# Side-chain swaps in a nanobody against diacetyl reductase

The target was diacetyl reductase [(S)-acetoin forming].

Target sequence: MSSHTQRKPVALAIGAGDGIGAAFARRFARSGYSVVVARRDAGKSEDLINTLAAEGHSLQAVSLDARDPEQISSLFDKVEQEVGKIEVVLFNAGSNSPFPFIETDPVIFRKIWELACFGGFLTMREAAARMVPRGKGTILVTGASASLRGKAGFGAFASAKHGLRALAQSLAREIGPKGVHVVHLVIDAGVDMPAIHERRRKKFGDDHVDEENILVKPDSVAEAFHTLVKQPKDAWTHELDLRPYGEDW

Starting nanobody, numbered sequentially rather than by an antibody scheme: QVQLVESGGGLVQAGDSLRLSCAASGRTGVFGLTGWFRQALGKEREFVAVIDRSFSSTYYTDSVKGRFTISRDNAKNTVYLQMNSLKPEDTAVYYCARTLVFSFNPNTDEKDYKYWGQGTQVTVSS

Predicted complex (target, then binder):
């Protein structure tokens, strides 16, 4: 193993599944970052790790419960000690499951909040603690339509996503002047994934073909994240709403 | 890819000590776990010990706690298993293994391990 005195900057994604998280990993690994992704089952990232390694790029994966303060703190320490300085953090955790309001189990409500909001707080806090002393870094927070609207059946998820949005706003005000860019990126659309096509086939029939103009591609979201990281300090975006061009408002 | 080579096995008397080494080469990454497994003749392969390369966290199967110590030397890319107070029941082929990914839970199931060494025989006579 060759000795290096200069490590690549790290891009770290929390809640990195096979869609947006994988696209983030590809985009940043190919852009001079060492990438670390954290998800419930890191074994699912093995093919991506091998693909990027064959290209000469670094991706490592961690199985993690994003709701666990000690796991989050330990992950940040491990990455800083063993991989490099964390310069980009993405928080992209949460599950969008409908629950009629009256029928929502309080335990389920709390778990949704813990993953989509509390996990975001933990992630942002650990990122800020390391970025602020350096006077640089970017914290990216994935929002959804539920960050902006409380649709019927989505009270628990929407409350968590609205809370996450508020956390991003509060943190941006505290650390923006200290050189750290905080971005809330609203994905205000369905994301083009196998699961959304399967769900729509069940709803509309096996012959259903989704129009390409109504879904957001994971790679397009990753491109937006990379663009945000490169913005000059005098023109930082705090909140961005991504929508496919063909979807009705 | 990762290649793992065990060494340090042999024939010893009950009560003796041995130290096994697992040298890794190739693309190892910083996040993998290294574990020791063993397989006695006619038995299923069983978990012995695991160490996290970065955090030095360790975990042991109950039958070896207090007698075996797993350790690492990251500069040599080597993991050790110090086996003290050996018993005839410890007789087995010992394998080192490594995961590709990290988990905060101990990885005691051999199915979690992607890379395996060839094994080294430990024989403890009474």

All structures and binding outcomes here are computed predictions, with no measured affinities behind them.

## 1. S103→A

The binder's S103, in CDR3, only grazed S63 on a target strand. Swapping it for alanine was predicted to impair binding, so the starting design remained the current lead. The variant could not be placed reliably on the target. So faint a contact does not explain this, though the hydroxyl may have helped shape the loop.

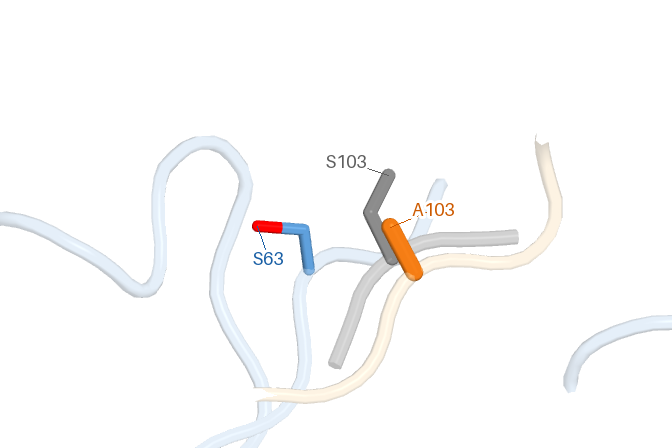
S103→A beside target S63, with the old side chain gray, the new one orange and target residues blue. Throughout, dashed lines are the polar contacts of just the one model drawn; the text follows the consensus of the predictions, so the two can differ.

## 2. V30→Y

In CDR1, V30 lay against target Q60 and E82, and its backbone hydrogen-bonded to Q60. The tyrosine design was expected to be a weaker binder and was set aside. No dependable bound arrangement emerged, perhaps because the ring was too bulky for the space valine had occupied.

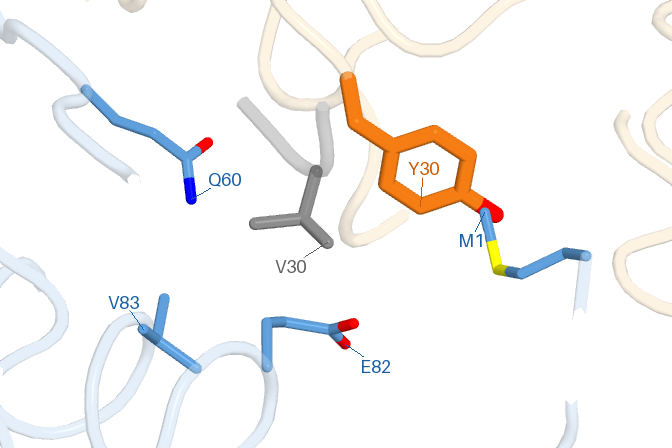
V30→Y laid onto the earlier design's pose, with target M1, Q60, E82 and V83.

## 3. F31→W

F31, also in CDR1, nestled among target V36, Q60, V62, K78 and V83, with a backbone hydrogen bond to Q60. The calculation favored tryptophan here, and this design became the current lead.

W31 kept those contacts, reached target A61 and V79, and hydrogen-bonded to E82. Its larger ring probably filled this mostly nonpolar pocket between strand and helix more completely. Elsewhere, the binder's S54 and T99 gained hydrogen bonds to target E82 and E46, respectively, while V30 lost its bond to Q60 and K114 its salt bridge with E46.

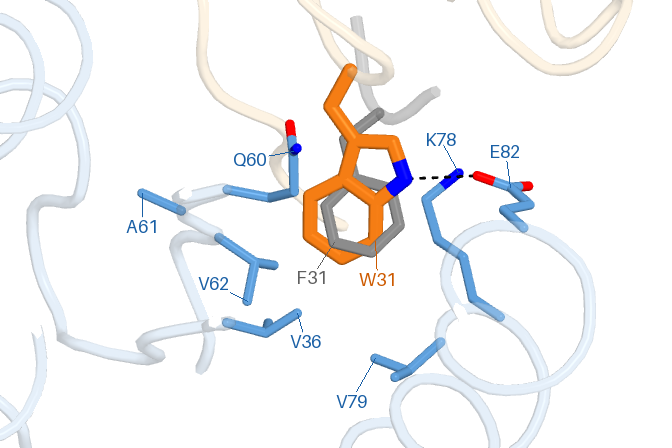
F31→W among target V36, Q60, A61, V62, K78, V79 and E82.

## 4. F102→Y

The backbone of CDR3 residue F102 paired with that of target A61 and S63, while its ring rested on V62 and K78. Adding a hydroxyl gave a design expected to be a weaker binder, and phenylalanine stayed.

Y102 made the same contacts, but the salt bridge between the binder's D52 and target K78 disappeared. The hydroxyl found no partner on the target and may have disturbed the lysine's surroundings.

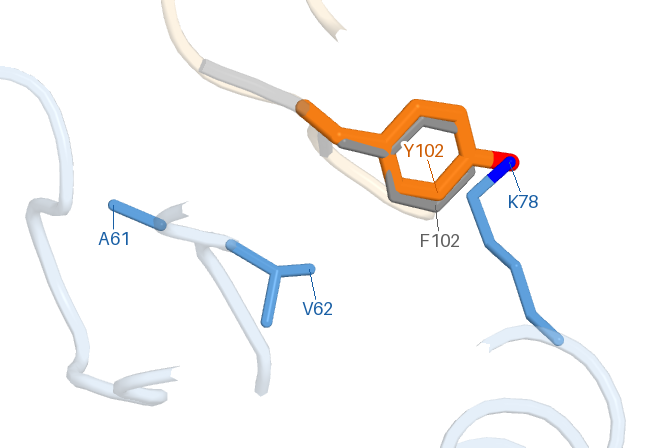
F102→Y with target A61, V62 and K78.

## 5. N105→R + K114→R

Both swaps fell in CDR3. N105 had no lasting contact with the target, whereas K114 now leaned on target E46 and formed a salt bridge with D47. Together the swaps were predicted to improve binding, and both entered the current lead.

R105 likewise made no persistent contact, R114 repeated the lysine's interactions, and the binder's V30 regained its backbone bond to target Q60. Arginine's broad charged group plausibly suited the acidic helix, but neither swap was tested alone, so neither can be given the credit.

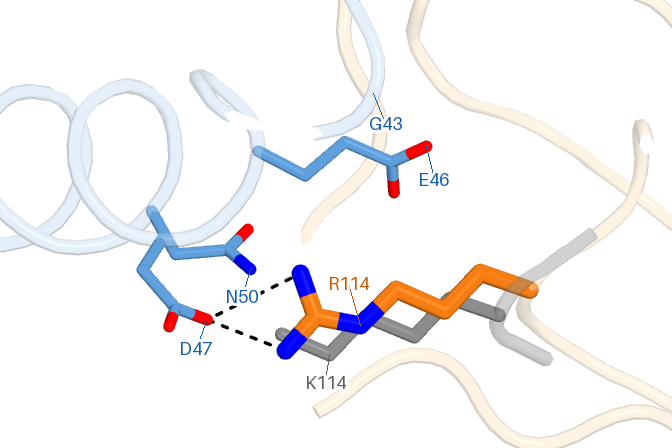
K114→R near target G43, E46, D47 and N50.

## 6. S103→H

Serine at binder position 103 still just brushed target S63. Histidine was disfavored by the calculation and was not kept.

H103 actually made more of the contact, lying against S63 and hydrogen-bonding to it, so the contacts do not explain the result. Since alanine had also fared worse, the loop may prefer a residue here that is both small and polar.

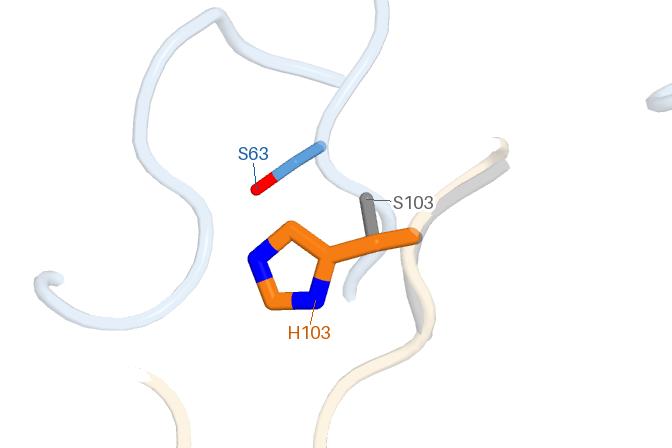
S103→H next to target S63.

## 7. R114→H

The binder's R114 lay along target E46 and paired its charge with D47. With histidine in its place, the design was expected to be a weaker binder, leaving the current lead unchanged.

H114 touched E46 and hydrogen-bonded to it, but the D47 salt bridge was gone. Shorter and mostly uncharged at neutral pH, histidine was probably a poorer match for these acidic residues.

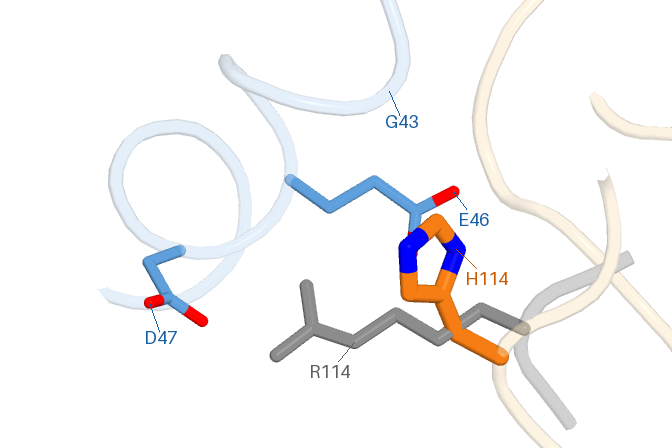
R114→H facing target G43, E46 and D47.

## 8. F104→M

F104 of CDR3 sat against target V62 and L64 and the helix residues Q71, S74 and L75. Methionine was predicted to impair binding severely and was dropped. The modelled complex no longer had a trustworthy arrangement. A flexible chain, although hydrophobic, probably could not replace a broad, rigid ring in this groove.

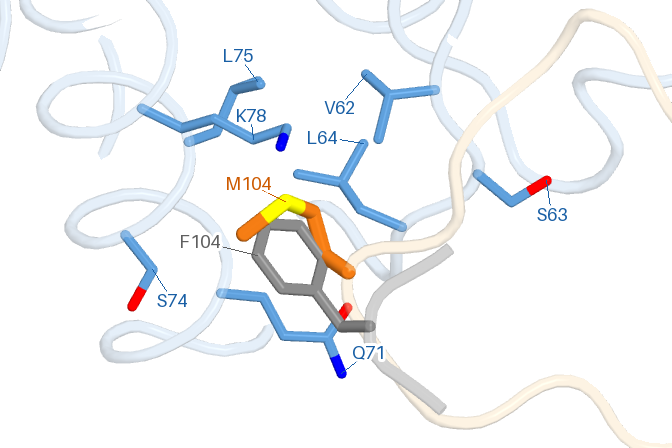
F104→M with target V62, S63, L64, Q71, S74, L75 and K78.

## 9. F104→L

Leucine was tried in place of the same binder phenylalanine, which spanned target V62, L64, Q71, S74 and L75. The calculation strongly disfavored it, and F104 was retained. Again the binding position was uncertain. Taken with methionine, this suggested that the groove needed the size and flatness of an aromatic ring as well as hydrophobicity.

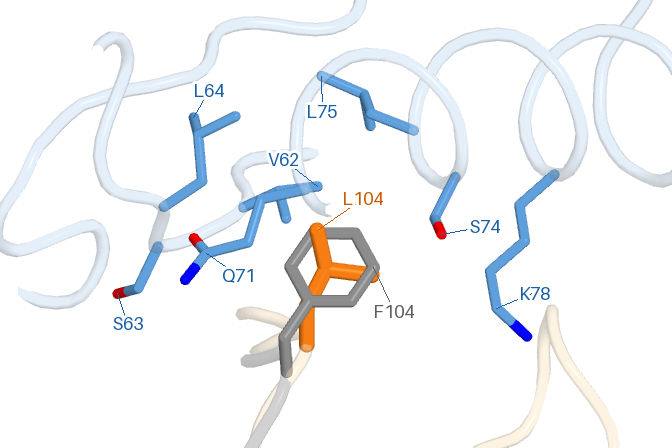
F104→L with target V62, S63, L64, Q71, S74, L75 and K78.

## 10. W31→Q

The binder's W31 contacted target V36, Q60, A61, V62, K78, V79 and V83, and hydrogen-bonded to Q60 and E82. The glutamine design was expected to be a much weaker binder and went no further. It could not be positioned with confidence. Glutamine can donate hydrogen bonds, but it likely offered the target's valines too little nonpolar surface.

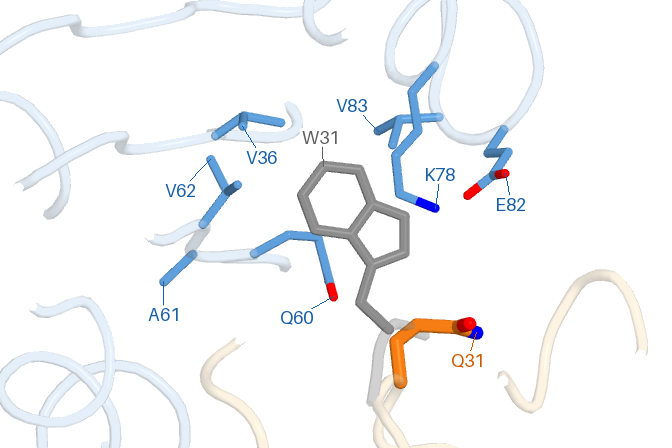
W31→Q laid onto the earlier design's pose, with target V36, Q60, A61, V62, K78, E82 and V83.

## 11. V101→Y

In CDR3, V101 touched target A42, G43 and E46 on a helix and A61 on the neighboring strand. Tyrosine was predicted to improve binding greatly, making this design the current lead.

Y101 touched the same residues, whose small alanines and glycine probably left room for a ring to lie flat. The surrounding fit also changed. The binder's L100 gained a backbone hydrogen bond to target E46, F104 paired its backbone with that of S63, and W31 reached L75, while the bonds from V30 to Q60 and T99 to E46 were lost. The ring may have seated CDR3 more snugly along the strand.

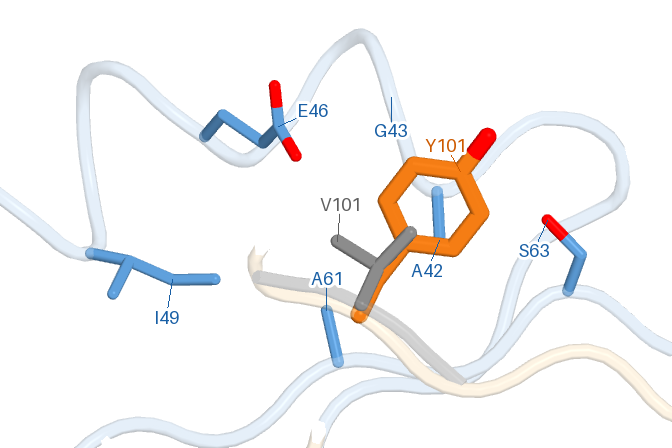
V101→Y with target A42, G43, E46, I49, A61 and S63.

## 12. R114→Y

The binder's R114 still rested on target E46 and formed its salt bridge with D47. Tyrosine here was strongly disfavored by the calculation, so arginine stayed.

Y114 kept the contact with E46 but made neither a salt bridge nor a hydrogen bond. As with histidine, the likely cost was the loss of positive charge beside an acidic patch.

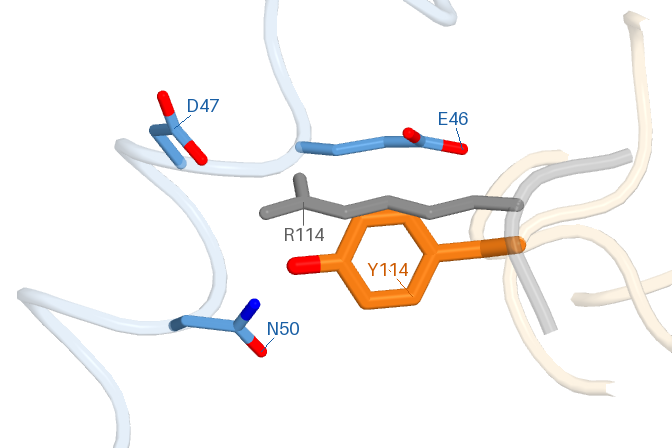
R114→Y near target E46, D47 and N50.

## 13. W31→L

By now the binder's W31 touched target V36, Q60, A61, V62, L75, K78, V79 and V83, with hydrogen bonds to Q60 and E82. A much weaker binder was expected from the leucine swap, and the current lead stood.

L31 held on to V36, Q60, K78 and V83 but lost A61, V62, L75, V79 and the E82 bond. The binder's S54 and F55 also lost contacts with E82, while V30 gained one and regained its bond to Q60. Leucine was presumably too small to fill the pocket.

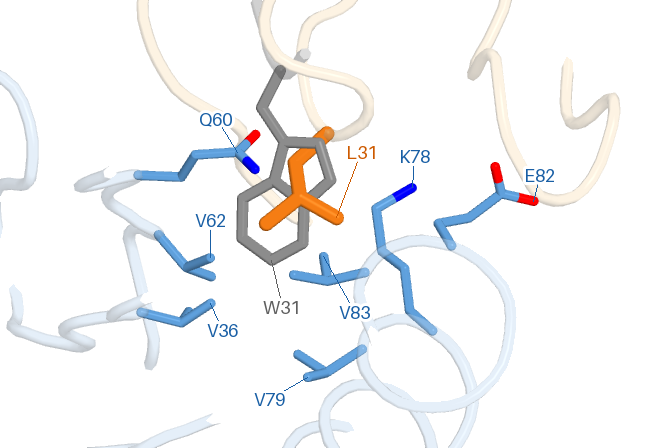
W31→L among target V36, Q60, V62, K78, V79, E82 and V83.

## 14. S54→A

S54, in CDR2, hydrogen-bonded to target K78 and E82. The alanine design was favored by the calculation and became the current lead.

A54 gave up the E82 bond but lay against K78 and hydrogen-bonded to it through its backbone. CDR1 also shifted: the binder's R27 bonded to target N50, G29 bonded to Q60, and V30 traded Q60 for I49, while W31 lost V36 and A61. The serine's bonds may have been worth little against competing water, with a methyl better suited to the lysine's nonpolar stem.

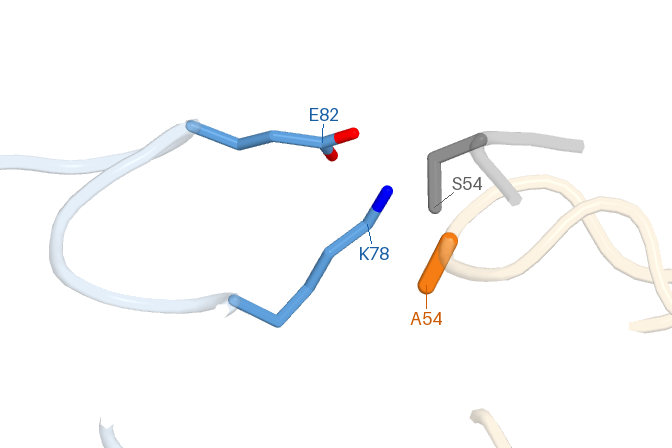
S54→A beside target K78 and E82.

## 15. W31→Q

In the updated lead, W31 contacted target Q60, V62, K78, V79 and V83 and kept its backbone bond to Q60. Glutamine, tried in this new setting, was predicted to impair binding sharply and was not adopted.

Q31 touched only Q60, and the recently gained contacts of the binder's R27, G29 and V30 vanished. This suggested that the large ring anchored much of CDR1.

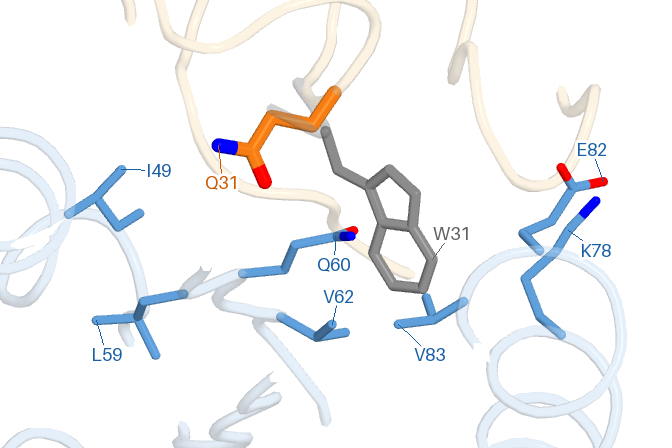
W31→Q with target I49, L59, Q60, V62, K78, E82 and V83.

## The overall best design

Design 14 was the best, carrying F31→W + S54→A + V101→Y + N105→R + K114→R. It was expected to be a much stronger binder than the starting nanobody, and its interface was modelled with confidence.

Final sequence: QVQLVESGGGLVQAGDSLRLSCAASGRTGVWGLTGWFRQALGKEREFVAVIDRAFSSTYYTDSVKGRFTISRDNAKNTVYLQMNSLKPEDTAVYYCARTLYFSFRPNTDEKDYRYWGQGTQVTVSS

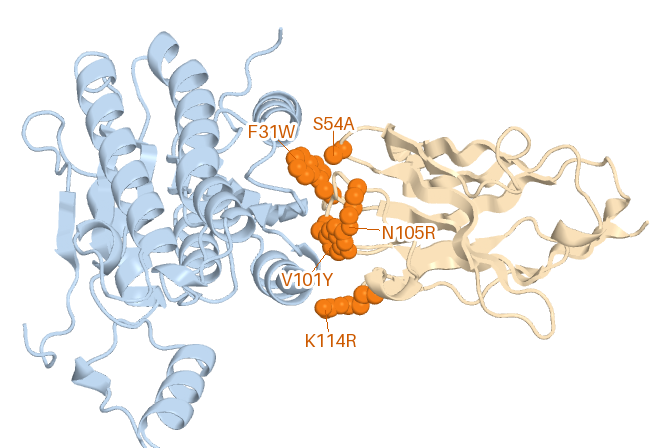
The final complex, with the target pale blue, the binder pale orange and side chains that differ from the start shown as orange spheres.

## What this target wants from a binder

The predictions favored aromatic side chains on both sides of the target's Q60–S63 strand, with the backbones of binder residues 102 and 104 paired to the strand itself. Tryptophan did best at binder position 31, against target V62, K78, V79 and V83. Phenylalanine was preferred at 104, beside target L64 and L75, and at 102, over V62. Tyrosine at 101, over target A42 and G43, brought the largest predicted gain.

Around this core, the calculations favored a long, positively charged side chain at binder position 114, facing target E46 and D47, and alanine at 54, against K78.

They disfavored leucine or glutamine at binder position 31, leucine or methionine at 104, histidine or tyrosine at 114, tyrosine at 30 or 102, and alanine or histidine in place of S103. An extra hydrogen bond was no guarantee of better predicted binding, and filling the nonpolar pockets while preserving the charge pairing appeared to matter more.